Substitutions in a minibinder against a Curtobacterium acyltransferase

The starting design is an 80-residue minibinder that rests its second and third helices against a largely helical patch of an acyltransferase from Curtobacterium.

Target sequence: MREQIRWRIDAVLRRLSASGLVRPNVRNLILRRARVHVDSARILSGLSVRGSGLSVADGVFINVDCFIEAEAEVVLEPGVSLAMGVRLLTVTHDIGEPDARAGAMRVRPIRVGRGSWLGAGVTVLPGVSIGEGCVVAAGTMVNRDIPPNMLVAGVPARVIRQLS

Starting design: DRIEELKSRITPDMSPEELRDALAEATGGRPSDEEIIEFFLRVMFVLENGRHPSEEEYEEYKEENPDFFDEHDDEYERRR

Structure prediction before any mutation:
């Protein structure tokens, strides 16, 4: 089978798997067939996955309408919870000249550490590693690495306090 | 019957949205897991081959995709 046909099949399967008609256990099977690496996770409807770099470990929960741009590696470690509308973005651009500010494309990986909880509408920017056991408040924009066991909030994100 | 309705409505050119609507209409919007799995397997076959499988081909295709029929996915029940 030609790579273009496989790519089209993957895209169709991913789009169909996002339907609310599909139960989570069946969604995982369809996503695996569409070449998304998904272990035993609970993924609700509306997930949009781009690229081939996504790995979803055991115990991960992904709530509705998340967007994962995995043109570089995106790793969700065991026990991670993504609340609704979380966006993980691996693609950015260099700042170009004034007449075309979106310059050369860059892709950088994302890792979300074991057990971390990202609140509703959190955005994670390219190249960010979030340590294990973190809580990221709803609406936060994470533009830098976060050490383990931190409560983080804001645009841009700042550490509020250490969690035990 | 619903399966025959599904088979008649899947074509290689259909958009994902058209396919989703076809599934919902054929099942009354409440498909069983088995109906969803059969739908996806037939969609995959049609996209790969440009035509529907015969029933013999479909049964062979199911055997090539055994993970869809694995009853060892009980782990999802423990996450409630």
């Amino acid at each position: 089978m030609r790579e273009q046909i496989r790519w089209r099949i993957d895209a169709v399967l991913r789009r169909l798997s996002a339907s609310g008609l599909v139960r989570p256990n069946v969604r995982n099977l369809i996503l695996r067939r569409a070449r998304v690496h998904v272990d035993s996770a609970r993924i609700l409807s509306g997930l949009s996955v781009r690229g081939s770099g996504l790995s979803v470990a055991d115990g991960v929960f992904i709530n509705v309408d998340c967007f994962i741009e995995a043109e570089a590696e995106v790793v969700l470690e065991p026990g991670v919870s993504l609340a609704m509308g979380v966006r993980l973005l691996t693609v950015t651009h260099d700042i170009g000249e004034p007449d075309a500010r979106a310059g050369a494309m860059r892709v950088r990986p994302i890792r979300v550490g074991r057990g971390s909880w990202l609140g509703a509408g959190v955005t994670v920017l390219p190249g960010v590693s979030i340590g294990e056991g973190c809580v990221v408040a709803a609406g936060t924009m994470v533009n830098r690495d976060i050490p383990p066991n931190m409560l983080v909030a804001g645009v841009p994100a700042r550490v509020i306090r250490q969690l035990s | 019957d619903r399966i025959e309705e599904l088979k008649s409505r899947i074509t290689p050119d259909m958009s994902p949205e058209e396919l989703r609507d076809a599934l919902a209409e054929a099942t009354g919007g409440r498909p069983s897991d088995e109906e969803i799995i059969e739908f996806f397997l037939r969609v995959m076959f049609v996209l790969e081959n440009g035509r529907h499988p015969s029933e013999e081909e479909y049964e062979e295709y199911k055997e090539e995709n055994p993970d869809f029929f694995d009853e060892h996915d009980d782990e999802y029940e423990r996450r409630r």

On binder helix 3, F40 sits among target L13, L16, V22 and I30, while M44 and L47 extend the nonpolar contact toward target I9 and V12. Around this patch, binder E17, D33 and E48 form salt bridges with target R15, R23 and R33, respectively. All structures and binding effects here are computed, and none has been tested experimentally. Each mutant is built on and compared with the reference, the best design so far.

1. Problem: What does F39P/E75R, in helix 3 and a loop, do to the starting design? Solution: It is predicted to diminish binding sharply. Binder F39 only grazes target L16, and E75 has no steady partner, yet the mutant cannot be placed reliably. Proline may disrupt the main binding helix, though its effect is not isolated.

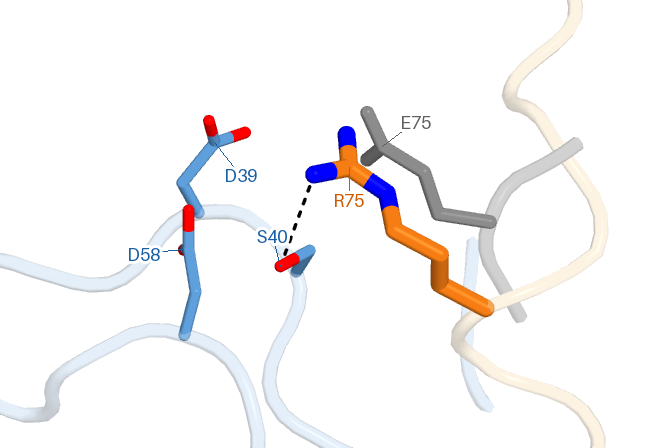
Binder E75R near target D39, S40 and D58, with the old side chain gray, the new one orange and target residues blue. In every panel, a dashed line is a polar contact in that particular model; only those that persist from model to model count as bonds in the text.

2. Problem: How does R20E/D33N, in helices 2 and 3, fare? Solution: The pair is predicted to boost binding and becomes the reference. Where binder R20 brushes target L16 and S19, E20 lies against S19 and hydrogen-bonds to it. Binder N33 keeps target V26 but gives up the salt bridge to R23, and binder Y76 leaves target S40. The new hydrogen bond may outweigh these losses.

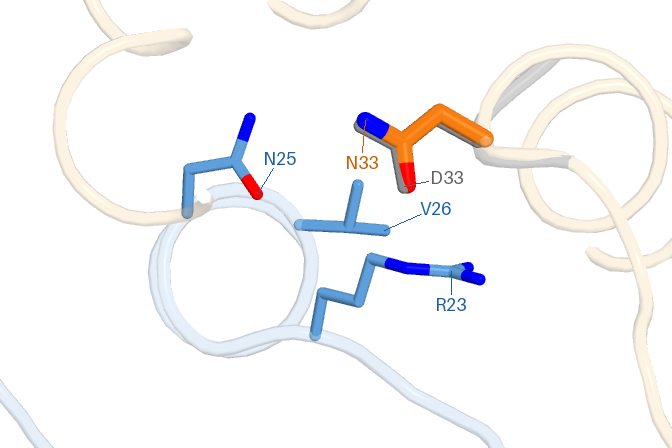
Binder D33N beside target R23, N25 and V26.

3. Problem: What follows from M44V/E77R, in helix 3 and the tail? Solution: Predicted binding diminishes greatly. Binder M44 spans target L13 and R33, whereas the shorter valine reaches only L13. Binder R77 gains just glancing contacts, the pose shifts, and binder N65 loses its hydrogen bond to target R33. Reduced reach at position 44 is one plausible cause.

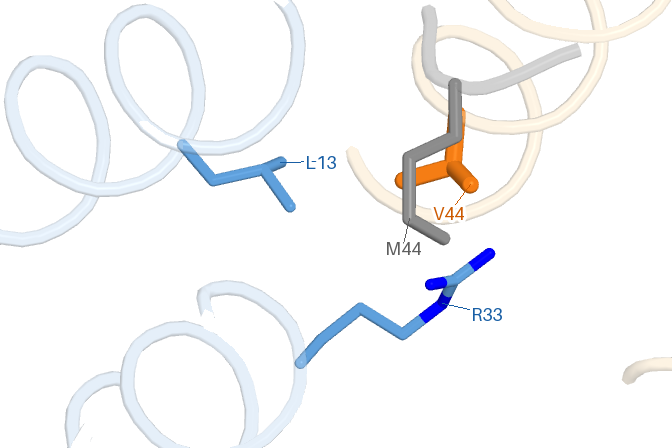
Binder M44V with target L13 and R33.

4. Problem: What about S32Y/L47E, in a loop and helix 3? Solution: This mutant is predicted to diminish binding. Binder E47 keeps target I9 and forms a salt bridge with R8, but lacks leucine's contact with V12. Binder Y32 loses serine's faint touch on target R23. An exposed charge pair may be poor compensation for nonpolar packing.

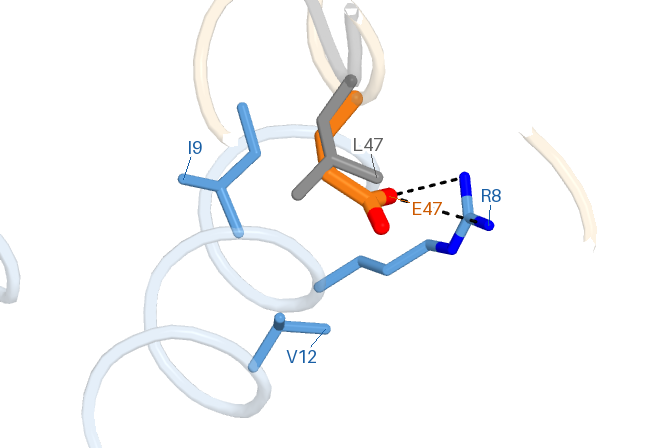
Binder L47E with target R8, I9 and V12.

5. Problem: How does F40D/M44W, both in helix 3, affect binding? Solution: It is predicted to diminish binding severely, and no dependable complex emerges. Binder F40 and M44 normally cover the nonpolar patch around target L13. Burying an aspartate there is probably costly, and the bulky tryptophan may contribute.

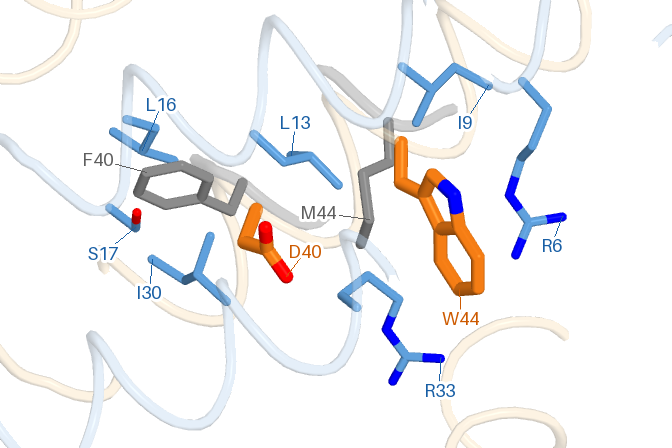
Binder F40D/M44W amid target I9, L13, L16, I30 and R33.

6. Problem: What happens with E20Q/N33I, at the two positions already changed? Solution: Binding is predicted to diminish. Binder Q20 stays against target S19 without the hydrogen bond, and I33 meets target V26 as asparagine does. Binder I36 also loses target V22, and binder E48 its salt bridge to target R33, suggesting a looser fit along helix 3.

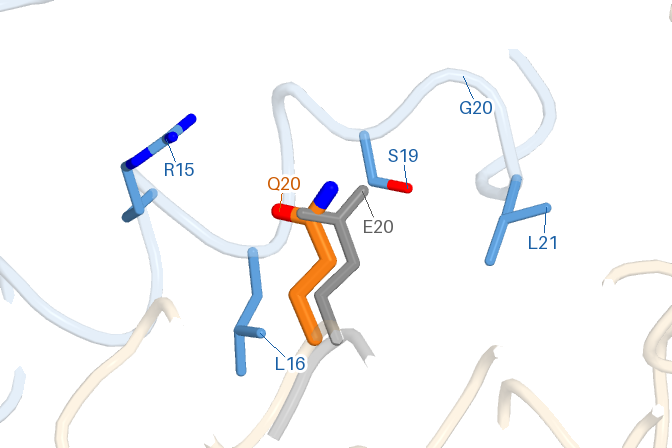
Binder E20Q near target R15, L16, S19 and L21.

7. Problem: What is the effect of L47F/Y61T, in helices 3 and 4? Solution: Together they are predicted to diminish binding. Binder F47 retains target I9 and V12 and adds R8. Target R33, however, loses both its light contact with binder Y61 and its salt bridge with binder E48. The ring's wider reach brings no net gain in this pairing.

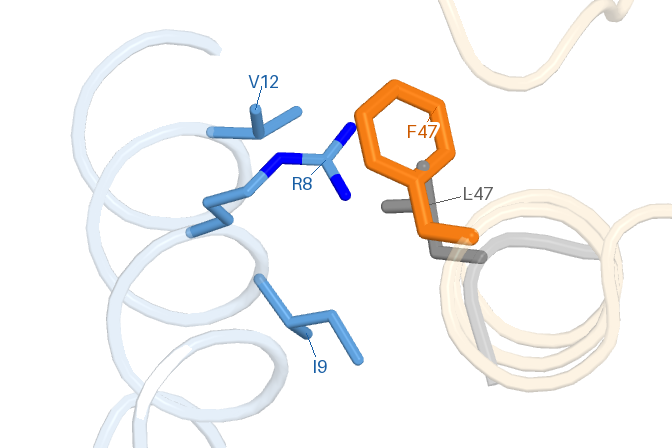
Binder L47F beside target R8, I9 and V12.

8. Problem: Where does E48F/E77Q, in helix 3 and the tail, lead? Solution: It is predicted to diminish binding markedly. Binder F48 keeps target I9 and trades the R33 salt bridge for contacts with M1 and R6, while binder Q77 skims target R42. The binder moves, separating its N33 and I36 from target V26 and V22. The ring may draw one end of the helix over at the other's expense.

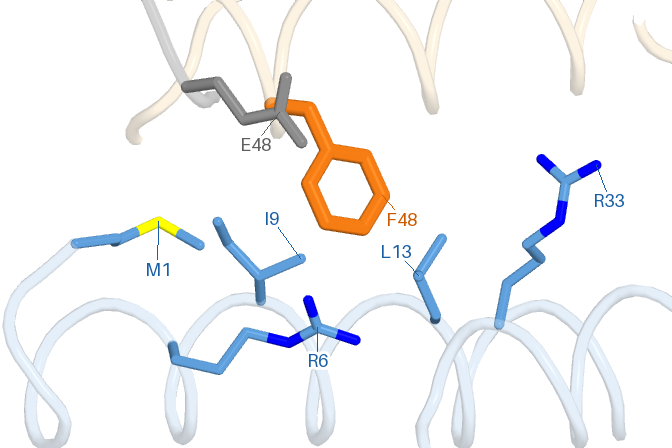
Binder E48F among target M1, R6, I9, L13 and R33.

9. Problem: How does I37M/R42Y, both in helix 3, compare? Solution: Predicted binding gets a boost, and both substitutions join the reference. Binder I37 scarcely reaches target V26, but the longer methionine settles against V26 and L29. Binder position 42 has no steady target contact before or after. The added nonpolar packing may explain the gain, which comes despite losing the salt bridge from binder E48 to target R33.

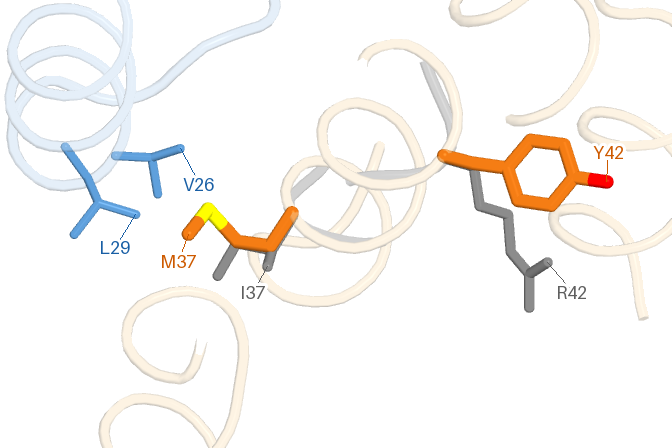
Binder I37M/R42Y with target V26 and L29.

10. Problem: What do two aromatic substitutions in helix 3, M37F/M44W, do? Solution: They are predicted to diminish binding. Binder F37 keeps target V26 and L29, and W44 adds target R6 and I9 to L13 and R33. These contacts do not explain the decline; rigid rings may simply fit less comfortably than flexible methionines.

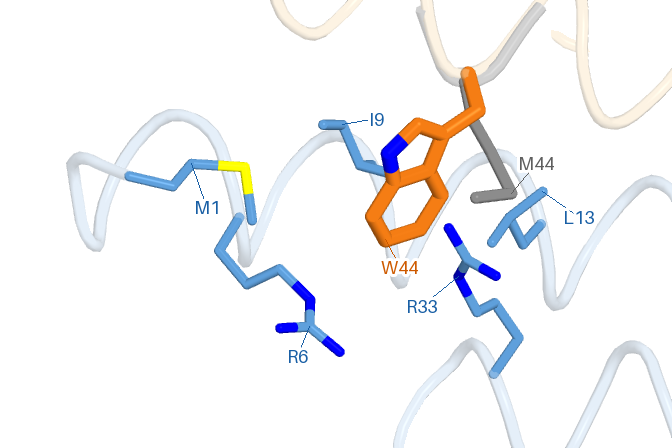
Binder M44W among target M1, R6, I9, L13 and R33.

11. Problem: What comes of P31W/V43W, in a loop and helix 3? Solution: Modeled binding diminishes steeply, leaving no trustworthy placement. In the reference, binder P31 rests on target L21 and makes a backbone hydrogen bond to R23, while binder V43 grazes target V12. Tryptophan could reshape the loop or crowd either site.

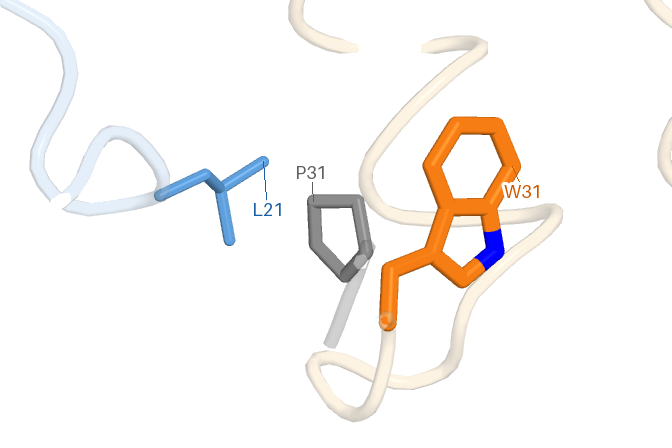
Binder P31W next to target L21.

12. Problem: How does E20Y/M44Q, in helices 2 and 3, perform? Solution: It is predicted to diminish binding greatly, and its pose is uncertain. Binder E20 in the current reference has a salt bridge to target R15 as well as the S19 hydrogen bond. Tyrosine removes that charge, while glutamine makes the partner of target L13 polar. Either could be responsible.

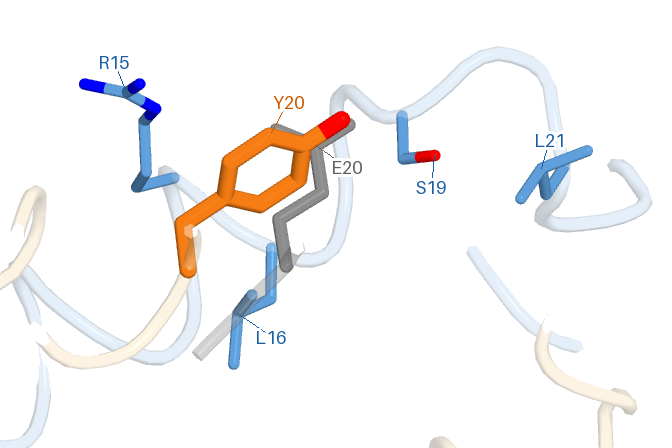
Binder E20Y near target R15, L16, S19 and L21.

13. Problem: What if a helix 1 substitution accompanies a reversion, as I3L/N33D? Solution: Predicted binding is essentially unchanged, so the reference stays. Binder position 3 has no steady target contact. Binder D33 keeps target V26 and makes a salt bridge to R23, replacing the hydrogen bond N33 now has there. Both side chains seem acceptable, hinting that R20E matters more in mutant 2.

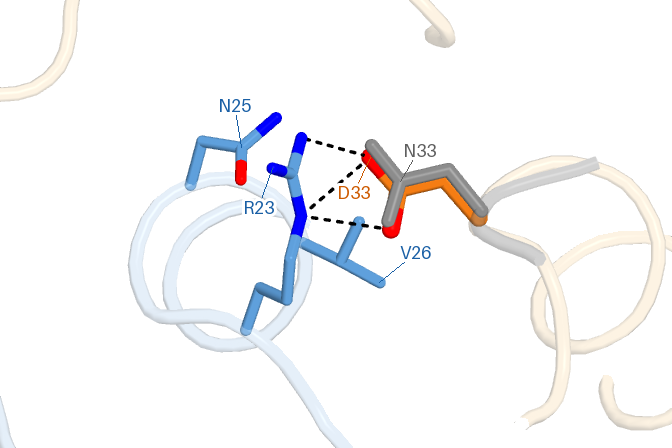
Binder N33D beside target R23, N25 and V26.

14. Problem: What results from E48A/F69G, in helix 3 and a loop? Solution: This mutant is predicted to boost binding and becomes the reference. Binder E48, already without its salt bridge, lies against target I9, whereas alanine only brushes I5 and I9. Binder position 69 has no steady partner either way, and binder M37 loses target V26. The contacts leave the gain unexplained.

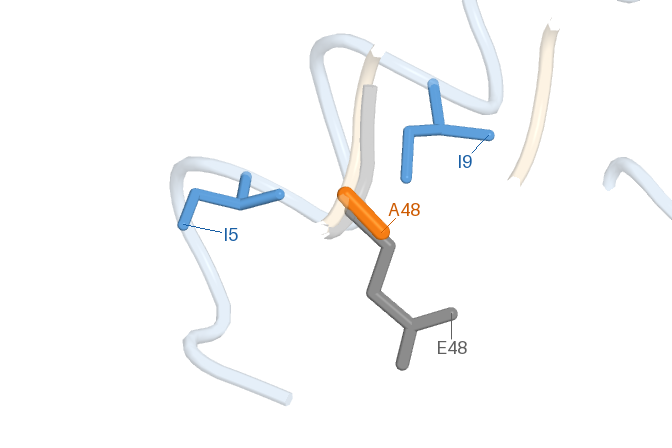
Binder E48A with target I5 and I9.

15. Problem: How does M44L/H72Y, in helix 3 and a loop, fare? Solution: The pair is predicted to diminish binding sharply. Binder Y72 meets target L29 more fully than histidine does, but L44 only skims target I9, L13 and R33. Binder F40, L47 and D67 also lose target L13, I9 and L29, respectively. Branched leucine may lack methionine's reach and unsettle its neighbors.

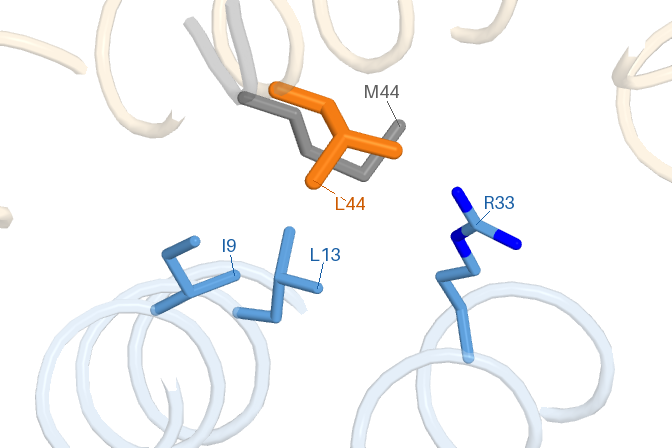
Binder M44L with target I9, L13 and R33.

The best design is mutant 14, which carries R20E/D33N/I37M/R42Y/E48A/F69G. Together these substitutions are predicted to boost binding greatly over the start, with a confidently modeled interface.

Final design: DRIEELKSRITPDMSPEELEDALAEATGGRPSNEEIMEFFLYVMFVLANGRHPSEEEYEEYKEENPDFGDEHDDEYERRR

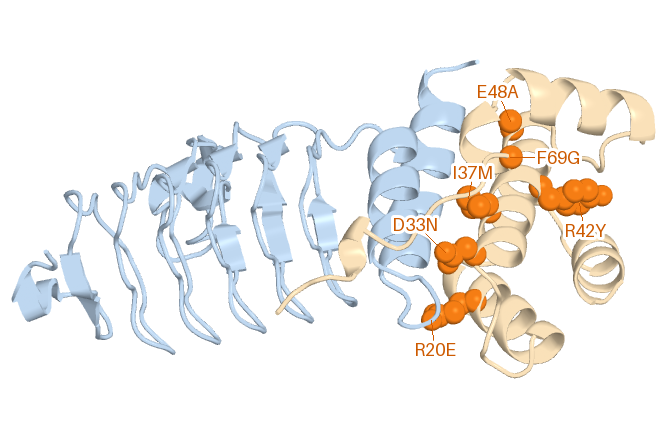
The final complex, with the target pale blue, the binder pale orange and side chains that differ from the start as orange spheres.

The predictions favor a nonpolar face on binder helix 3: F40 against target L13, L16, V22 and I30, M44 across L13 and R33, L47 on I9 and V12, and M37 on L29. Position 44 appears to need a long, flexible, nonpolar side chain, since every mutant replacing its methionine fares worse. At the rim, the models favor acidic binder E17 and E20 facing target R15, with E20 also hydrogen-bonding to target S19. Binder position 33 accepts asparagine or aspartate beside target R23, and alanine suffices at binder position 48.

The predictions argue against proline within helix 3, charge at binder positions 40 and 47, loss of the acid at 20, and aromatic bulk at 31, 37, 43, 44, 47 or 48, even where it adds contacts. Because substitutions come in pairs throughout, each single-position preference remains an inference.